# A helical minibinder at the surface of a GntR family regulator

The starting design was a 65-residue helical minibinder that laid its second and third helices against a GntR family transcriptional regulator from Planococcaceae. All structures and binding effects described here came from computation, and none was measured.

Target sequence: MLDPTRTEPIYIQMAQWLEDEILSGRLQEEDKLYSQNQLAELFQVNPATAGKALTYLMDNGIAYSKRGRGTFVQQGALKELRRERSGTMLDTLLEQLVEQAKLLELSKEDVIERFERQFDGRGERDD

Starting binder: SAARRRLRREYAALIRAGPGEDEFIRRFARLARSVLAEDGSPGTEELVRELLDEGHNYYQRRARQ

In silico complex, binder last:
């Protein structure tokens, strides 16, 4: 679940784990998030580190706190996460794809065709 | 794998025991660590995540009733 070989702090990795739960639909907007103590138990970190992860989500508008009731997924979090992830991760992957395509002398049309097959799920089709 | 079969079996037993949410999390976290120590493969990590989500959703639904 956490990877100590990554350069990102552990609490960022925990926050990203929670964001993935939201992006996948496993945690829905307005759902109660795991408590600080539950996260500490799940990830075997001290509660202060788990608290930093929750605070990070709140600072980025992904979560909010109800006093005495816990931390909840912010309404609009899914849209914000999708916007943020497409602006950073997708662009990086596209750069790598273009670089490899040029090295392999693939045409733009070849790359587009391959993308459409995977995006449409045609890789599951039996030929 | 034997580890994944143990995880499924013990998860089912944990749910049947009917613990509160905090007890469920504590016992599931211990189980998951034990299973991952034997089999840390991506497939086992995915199963751990799947069962954790299932349990969390179960308790969230009960809290809303």
């Amino acid at each position: 679940m956490l990877d100590p070989t990554r350069t990102e702090p552990i609490y960022i990795q925990m926050a990203q784990w929670l964001e993935d739960e939201i992006l996948s639909g496993r945690l829905q907007e307005e759902d109660k998030l795991y408590s600080q103590n539950q996260l500490a138990e799940l990830f075997q970190v001290n509660p202060a580190t788990a608290g930093k992860a929750l605070t990070y989500l709140m600072d980025n508008g992904i979560a909010y706190s109800k006093r005495g009731r816990g931390t909840f997924v912010q309404q609009g979090a899914l849209k914000e996460l999708r916007r943020e992830r497409s602006g950073t991760m997708l662009d990086t992957l596209l750069e790598q794809l273009v670089e490899q395509a040029k090295l392999l002398e693939l045409s733009k049309e070849d790359v587009i065709e391959r993308f459409e097959r995977q995006f449409d799920g045609r890789g599951e089709r039996d030929d | 794998s034997a580890a994944r079969r143990r995880l499924r079996r013990e998860y089912a037993a944990l749910i049947r025991a009917g613990p509160g949410e905090d007890e469920f999390i504590r016992r599931f976290a211990r189980l998951a660590r034990s299973v991952l120590a034997e089999d840390g493969s991506p497939g086992t990590e995915e199963l751990v995540r799947e069962l954790l989500d299932e349990g969390h959703n179960y308790y969230q639904r009960r809290a809303r009733q």

From binder helix 2, Ile25 rested on target Tyr34, Gln38 and Leu42, and Ala29 on target Glu41 and Leu42. Binder Asp22 hydrogen-bonded to target Gln38, and binder Arg33 to the backbone of target Glu41.

From helix 3, Leu52 met target Trp17, Tyr34 and Leu42, while His56 and Gln60 hydrogen-bonded to the backbone of target Lys32. Binder Arg49, Asp53 and Arg64 formed salt bridges with target Glu21, Arg26 and Asp31, respectively. Every mutation below was made in the binder, and each mutant was built from and compared with the best design so far.

## Helix 3 and the target loop around Lys32

With p.Phe28Tyr/p.His56Phe, predicted binding was about the same. Binder position 28 had no lasting target contact with either ring. At 56, histidine had touched target Tyr34 and bonded to the Lys32 backbone. Phenylalanine gave up that bond but spread over target Leu27, Lys32, Leu33 and Tyr34, perhaps an even trade. The starting design was retained.

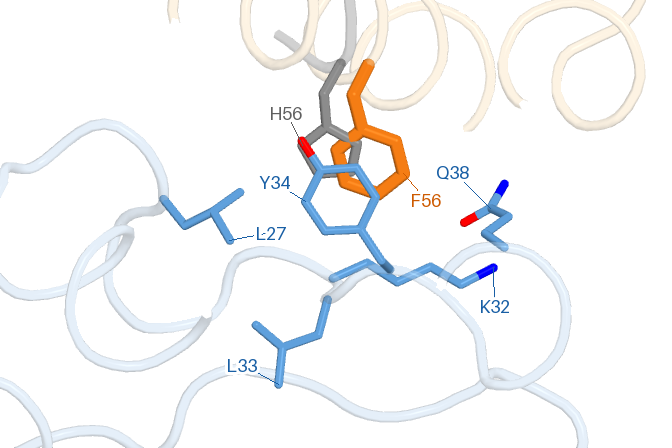
Binder p.His56Phe is shown with the old side chain in gray, the new one in orange, and target Leu27, Lys32, Leu33, Tyr34 and Gln38 in blue. Each close-up shows one of several predicted models, with close polar atoms joined by dashes; the description keeps to bonds found in a majority of the models.

On its own, p.His56Phe was predicted to be tolerated, with no clear gain, and was not kept. The ring lay against target Leu27, Leu33 and Tyr34. As in the double mutant, hydrogen bonds appeared from binder Glu21 to target Gln38 and from binder Asn57 to the target Arg26 backbone. The similar results suggested that Tyr28 had mattered little.

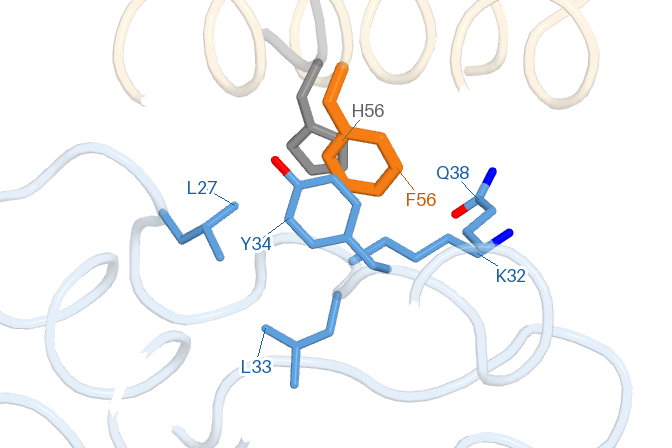
Binder p.His56Phe appears beside target Leu27, Lys32, Leu33, Tyr34 and Gln38.

The pair p.Glu45Trp/p.Gln60Asp was disfavored by the calculation, which could not place the binder reliably. Binder Glu45 had made no stable target contact, whereas Gln60 had bonded to the target Lys32 backbone. Aspartate is shorter and cannot donate a side-chain hydrogen bond, but the bulky tryptophan could also have been responsible.

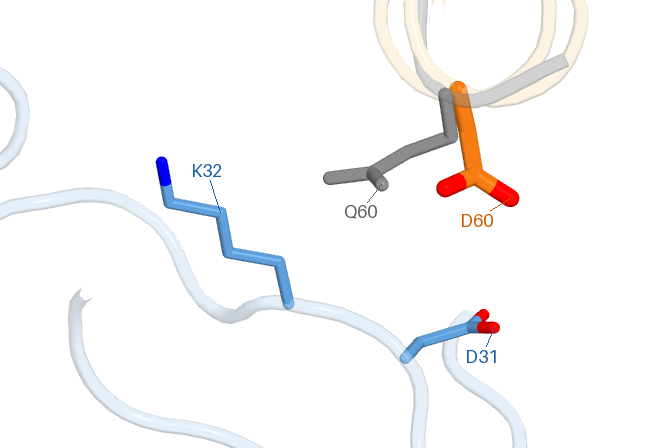
Binder p.Gln60Asp is overlaid on the earlier pose, near target Asp31 and Lys32.

## The contact faces of helices 2 and 3

For p.Ala29Arg, predicted binding was weaker, and no dependable arrangement of the complex emerged. The alanine had sat directly against target Glu41 and Leu42. A nearby glutamate might seem to invite arginine, but there was probably too little room for it.

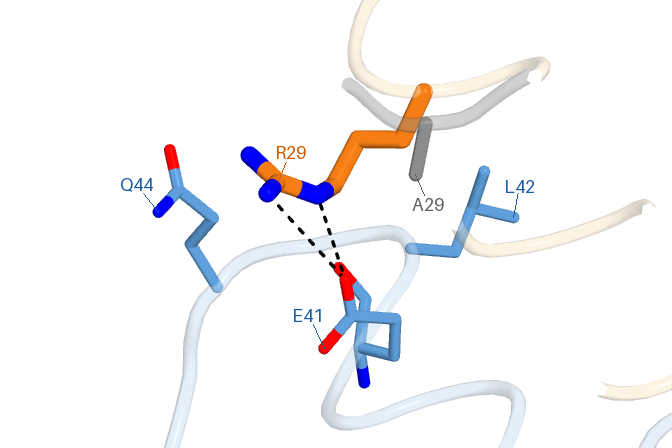
Binder p.Ala29Arg is shown with target Glu41, Leu42 and Gln44.

The mutation p.His56Leu was predicted to be damaging. The binder's position became uncertain, so no new contacts could be read. Leucine offers neither histidine's hydrogen bond to target Lys32 nor a flat ring to set against target Tyr34. Since phenylalanine had been tolerated, the ring seemed the likelier loss.

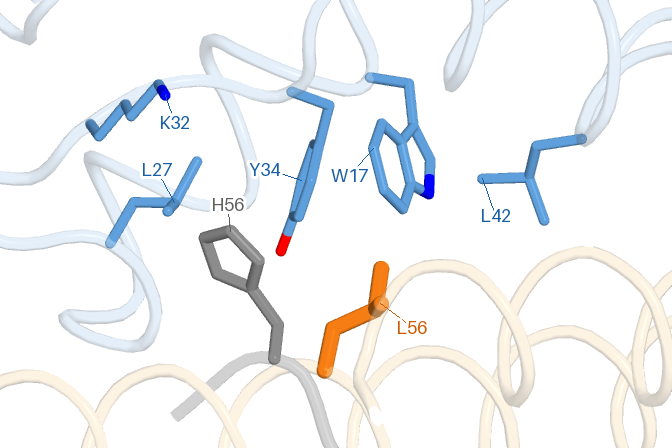
Binder p.His56Leu is drawn among target Trp17, Leu27, Lys32, Tyr34 and Leu42.

Predicted binding was essentially unchanged by p.Asn57Gln. Asparagine had only grazed target Arg26, while the longer glutamine hydrogen-bonded to that residue's backbone and to target Asp31. Exposed polar groups must give up water to form such bonds, which may explain the lack of benefit. The mutant was set aside.

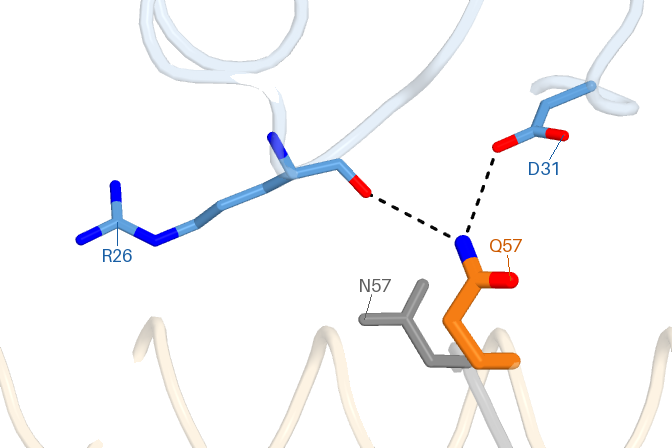
Binder p.Asn57Gln appears with target Arg26 and Asp31.

With p.Ala29Leu, predicted binding was weaker and the docking unresolved. A hydrophobic replacement had now failed where a charged one had, so size seemed the common problem. Alanine's methyl group probably let helix 2 approach target Glu41 and Leu42 closely.

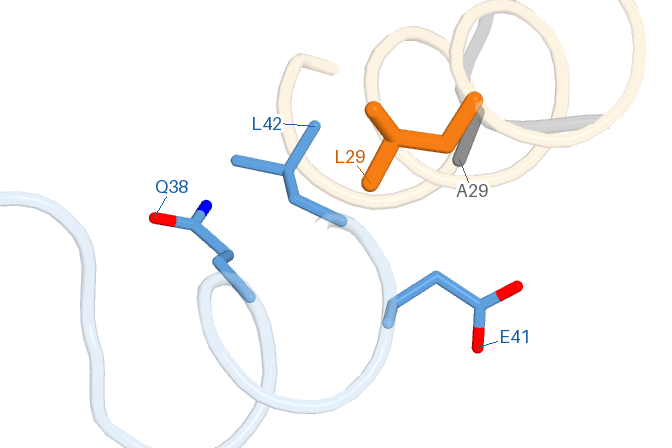
Binder p.Ala29Leu is superimposed on the earlier pose beside target Gln38, Glu41 and Leu42.

Next came p.Leu52His, which the calculation disfavored, again without settling on a binding mode. Leucine had nestled among target Trp17, Tyr34 and Leu42. A rigid, polar imidazole was presumably a poor match for that largely hydrophobic patch.

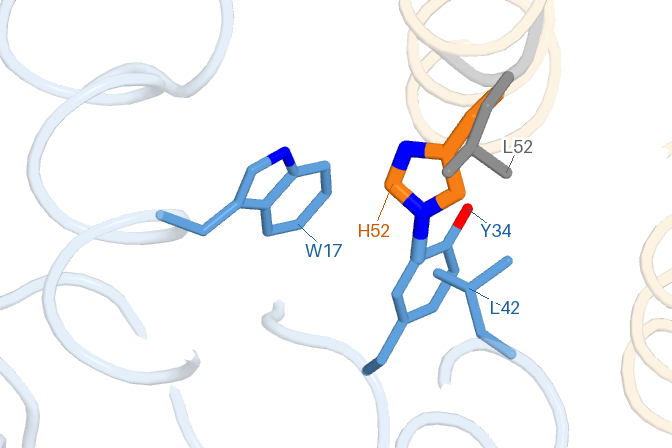
Binder p.Leu52His is shown against target Trp17, Tyr34 and Leu42.

For p.Ile15Arg/p.Asn57Gln, predicted binding was much stronger, and this mutant became the best design so far. The contacts did not explain why. Position 15, in binder helix 1, made no persistent target contact before or after, and Gln57 merely brushed target Arg26, as asparagine had. Because p.Asn57Gln alone had been neutral, Arg15 or the combination may have been responsible. Both mutations were carried forward.

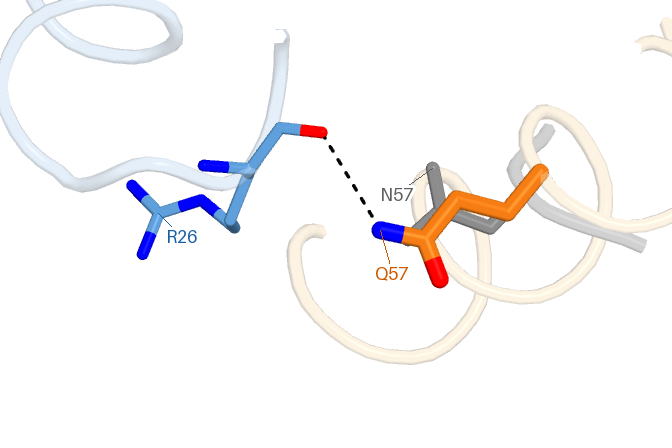
Binder p.Asn57Gln is drawn next to target Arg26.

## The patch around target Tyr34 and Leu42

The mutation p.Ile25Ala was predicted to be severely damaging. Isoleucine had spanned target Tyr34, Gln38 and Leu42, whereas alanine scarcely reached Gln38. Binder Ala29 also exchanged its contact with target Leu42 for one with Glu41. Trimming the side chain had probably left a gap in the hydrophobic center of the interface.

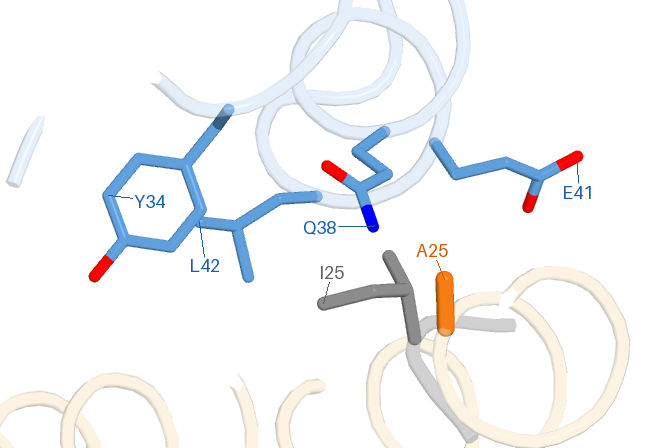
Binder p.Ile25Ala appears with target Tyr34, Gln38, Glu41 and Leu42.

The calculation disfavored p.Ile25Leu/p.Arg33His. Leucine, though the same size as isoleucine, kept contact only with target Gln38. His33 still touched target Gln44, but bonded to the backbone of target Leu42 instead of Glu41. Branching may matter at binder position 25, although the two effects could not be separated.

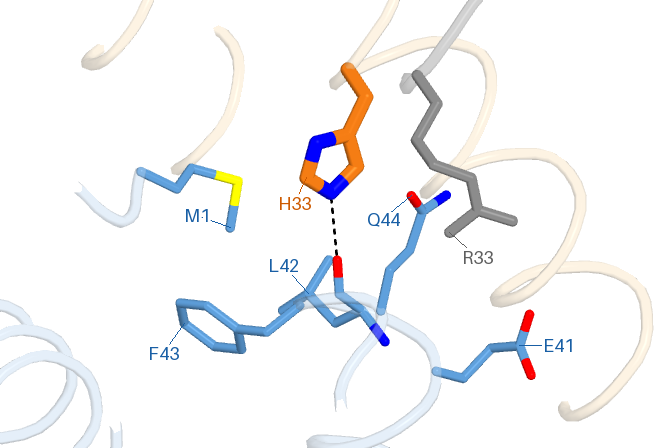
Binder p.Arg33His is shown near target Met1, Glu41, Leu42, Phe43 and Gln44.

Under p.Leu52Asp/p.Gln60Asn, predicted binding was far weaker, with no trustworthy placement of the binder. Aspartate would bring a charge into the patch formed by target Trp17, Tyr34 and Leu42, which is usually costly. The shorter Asn60 might also have fallen short of the target Lys32 backbone, so neither mutation could take the blame alone.

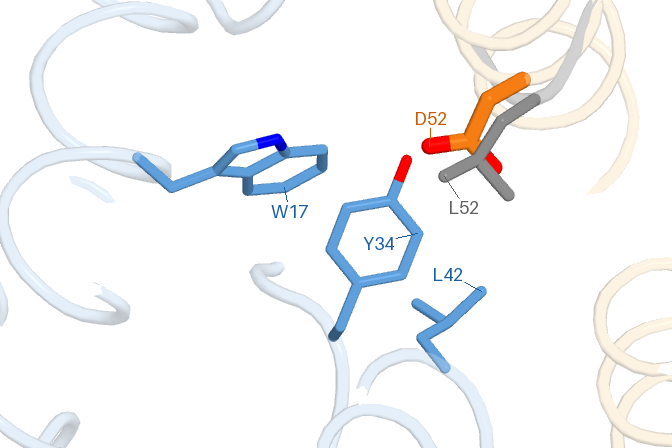
Binder p.Leu52Asp is laid onto the earlier pose among target Trp17, Tyr34 and Leu42.

Predicted binding was weaker with p.Leu52Val. Valine still touched target Trp17 and Leu42 but no longer reached Tyr34. Binder Ile25 lost Tyr34 too, and binder Arg33 lost its bond to the target Glu41 backbone. Position 52 apparently needed leucine's length as well as its hydrophobicity.

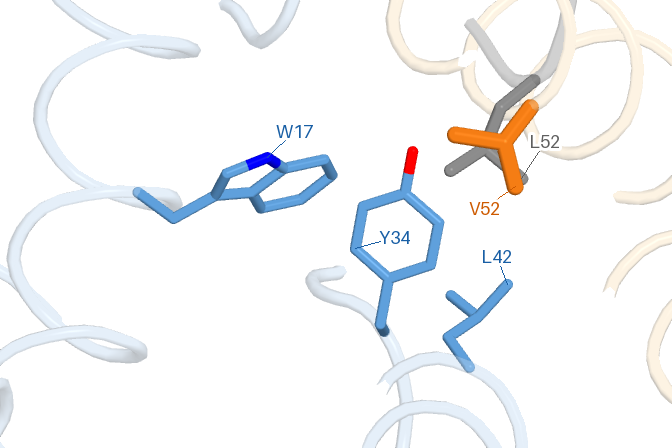
Binder p.Leu52Val is drawn with target Trp17, Tyr34 and Leu42.

The combination p.Ile25Gln/p.Arg33Ser was strongly disfavored by the calculation and left the geometry of the complex in doubt. It placed a polar amide where isoleucine had covered target Tyr34 and Leu42, and removed the long side chain that had reached target Glu41 and Gln44. Either change could have contributed.

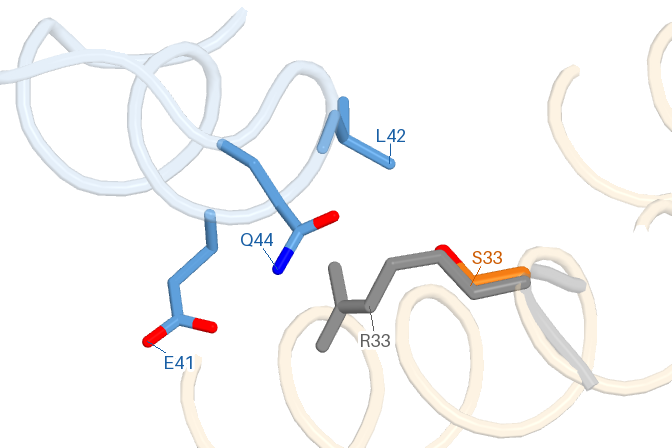
Binder p.Arg33Ser is overlaid on the earlier pose, alongside target Glu41, Leu42 and Gln44.

## Helix 3 opposite target Arg26 and Leu27

Retested in the design carrying Arg15 and Gln57, p.His56Leu was predicted to be highly damaging. Leucine touched target Tyr34 but lacked the bond to Lys32, and the binder shifted. Binder Gln60 and Arg64 picked up target Leu27 and Gln28, respectively, while Ile25 lost target Tyr34, Arg49 lost target Trp17, and Arg33 lost its backbone hydrogen bond. The residue at 56 seemed to help position the whole binder.

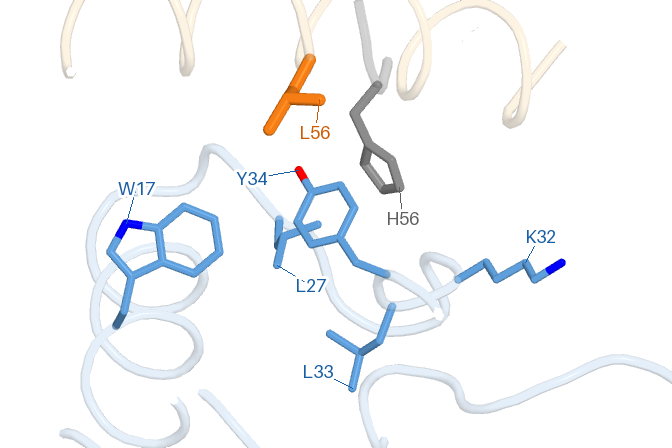
Binder p.His56Leu appears among target Trp17, Leu27, Lys32, Leu33 and Tyr34.

In that same background, p.His56Phe was predicted to be advantageous, and the mutant became the best design so far. In place of histidine's hydrogen bond, the ring covered target Leu27, Lys32, Leu33 and Tyr34, and binder Ala29 gained contact with target Glu41. A broad aromatic face apparently suited this site. Similar contacts had brought no gain earlier, so the benefit seemed to depend on the rest of the binder.

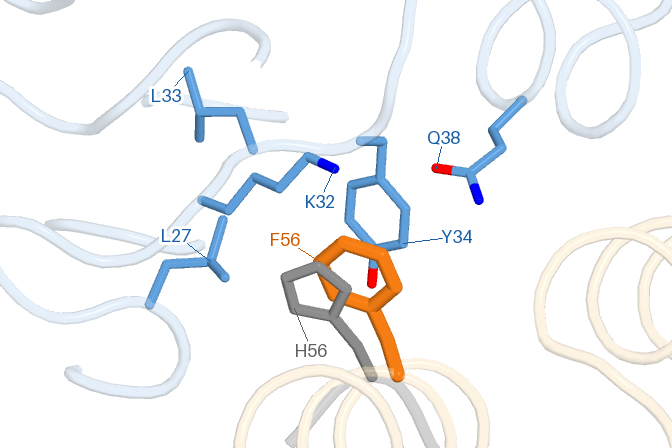
Binder p.His56Phe is shown beside target Leu27, Lys32, Leu33, Tyr34 and Gln38.

With p.Asp53Met, predicted binding was weaker. Aspartate had formed a salt bridge with target Arg26 and a hydrogen bond to target Tyr34, though it lay near the like charge of target Glu21. Methionine touched all of these and target Leu27, but may have crowded a largely polar site while supplying neither bond.

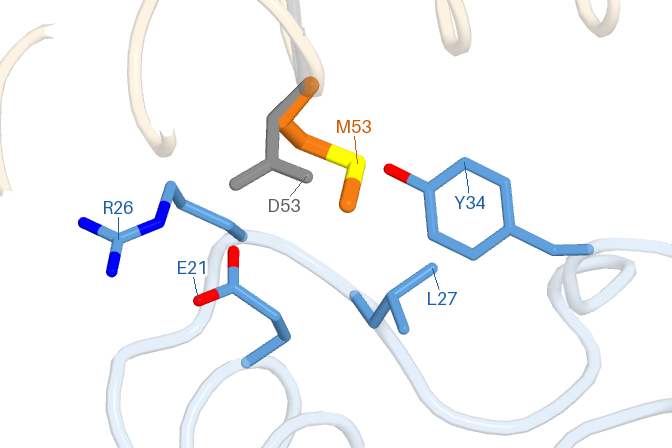
Binder p.Asp53Met is drawn with target Glu21, Arg26, Leu27 and Tyr34.

The mutation p.Asp53Ala was strongly favored by the calculation and was kept. Alanine simply rested against target Arg26, and binder Gln57 gained a hydrogen bond to target Asp31. Aspartate's bonds were therefore dispensable in the model. Both replacements removed the charge near target Glu21, so alanine probably succeeded by relieving that repulsion without adding bulk.

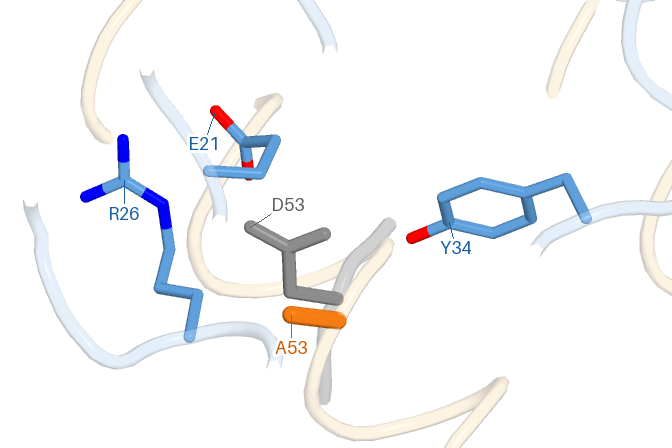
Binder p.Asp53Ala appears next to target Glu21, Arg26 and Tyr34.

## The interface as a whole

The best design overall was p.Ile15Arg/p.Asp53Ala/p.His56Phe/p.Asn57Gln. Its predicted binding was much stronger than that of the start, and its interface was modelled with confidence.

Final binder: SAARRRLRREYAALRRAGPGEDEFIRRFARLARSVLAEDGSPGTEELVRELLAEGFQYYQRRARQ

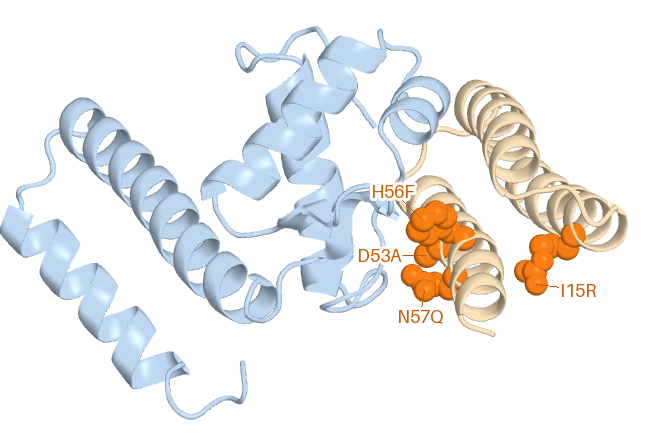
The final complex is shown with the target in pale blue, the binder in pale orange, and the side chains that differ from the start as orange spheres.

The predictions favored a hydrophobic center, with binder Ile25 and Leu52 covering target Tyr34 and Leu42, and Leu52 also reaching target Trp17. Beside it, they favored an aromatic ring at binder position 56, best phenylalanine once Arg15 and Gln57 were present, and small alanines at 29 and 53. Those two mutations, Arg15 and Gln57, helped as a pair for reasons the contacts left unclear.

Polar residues lined the rim, though most were never tested singly. Binder Glu21 and Asp22 bonded to target Gln38, Arg33 to the target Glu41 backbone, and Gln57 to target Asp31. Binder Glu46, Arg49 and Arg64 formed salt bridges with target Arg26, Glu21 and Asp31, respectively.

The calculations argued against shortened or polar side chains at binder positions 25 and 52, bulk at 29, and leucine at 56. At 53, facing target Glu21 and Arg26, they preferred a small, neutral side chain to an acidic or a long one, even though it made fewer contacts.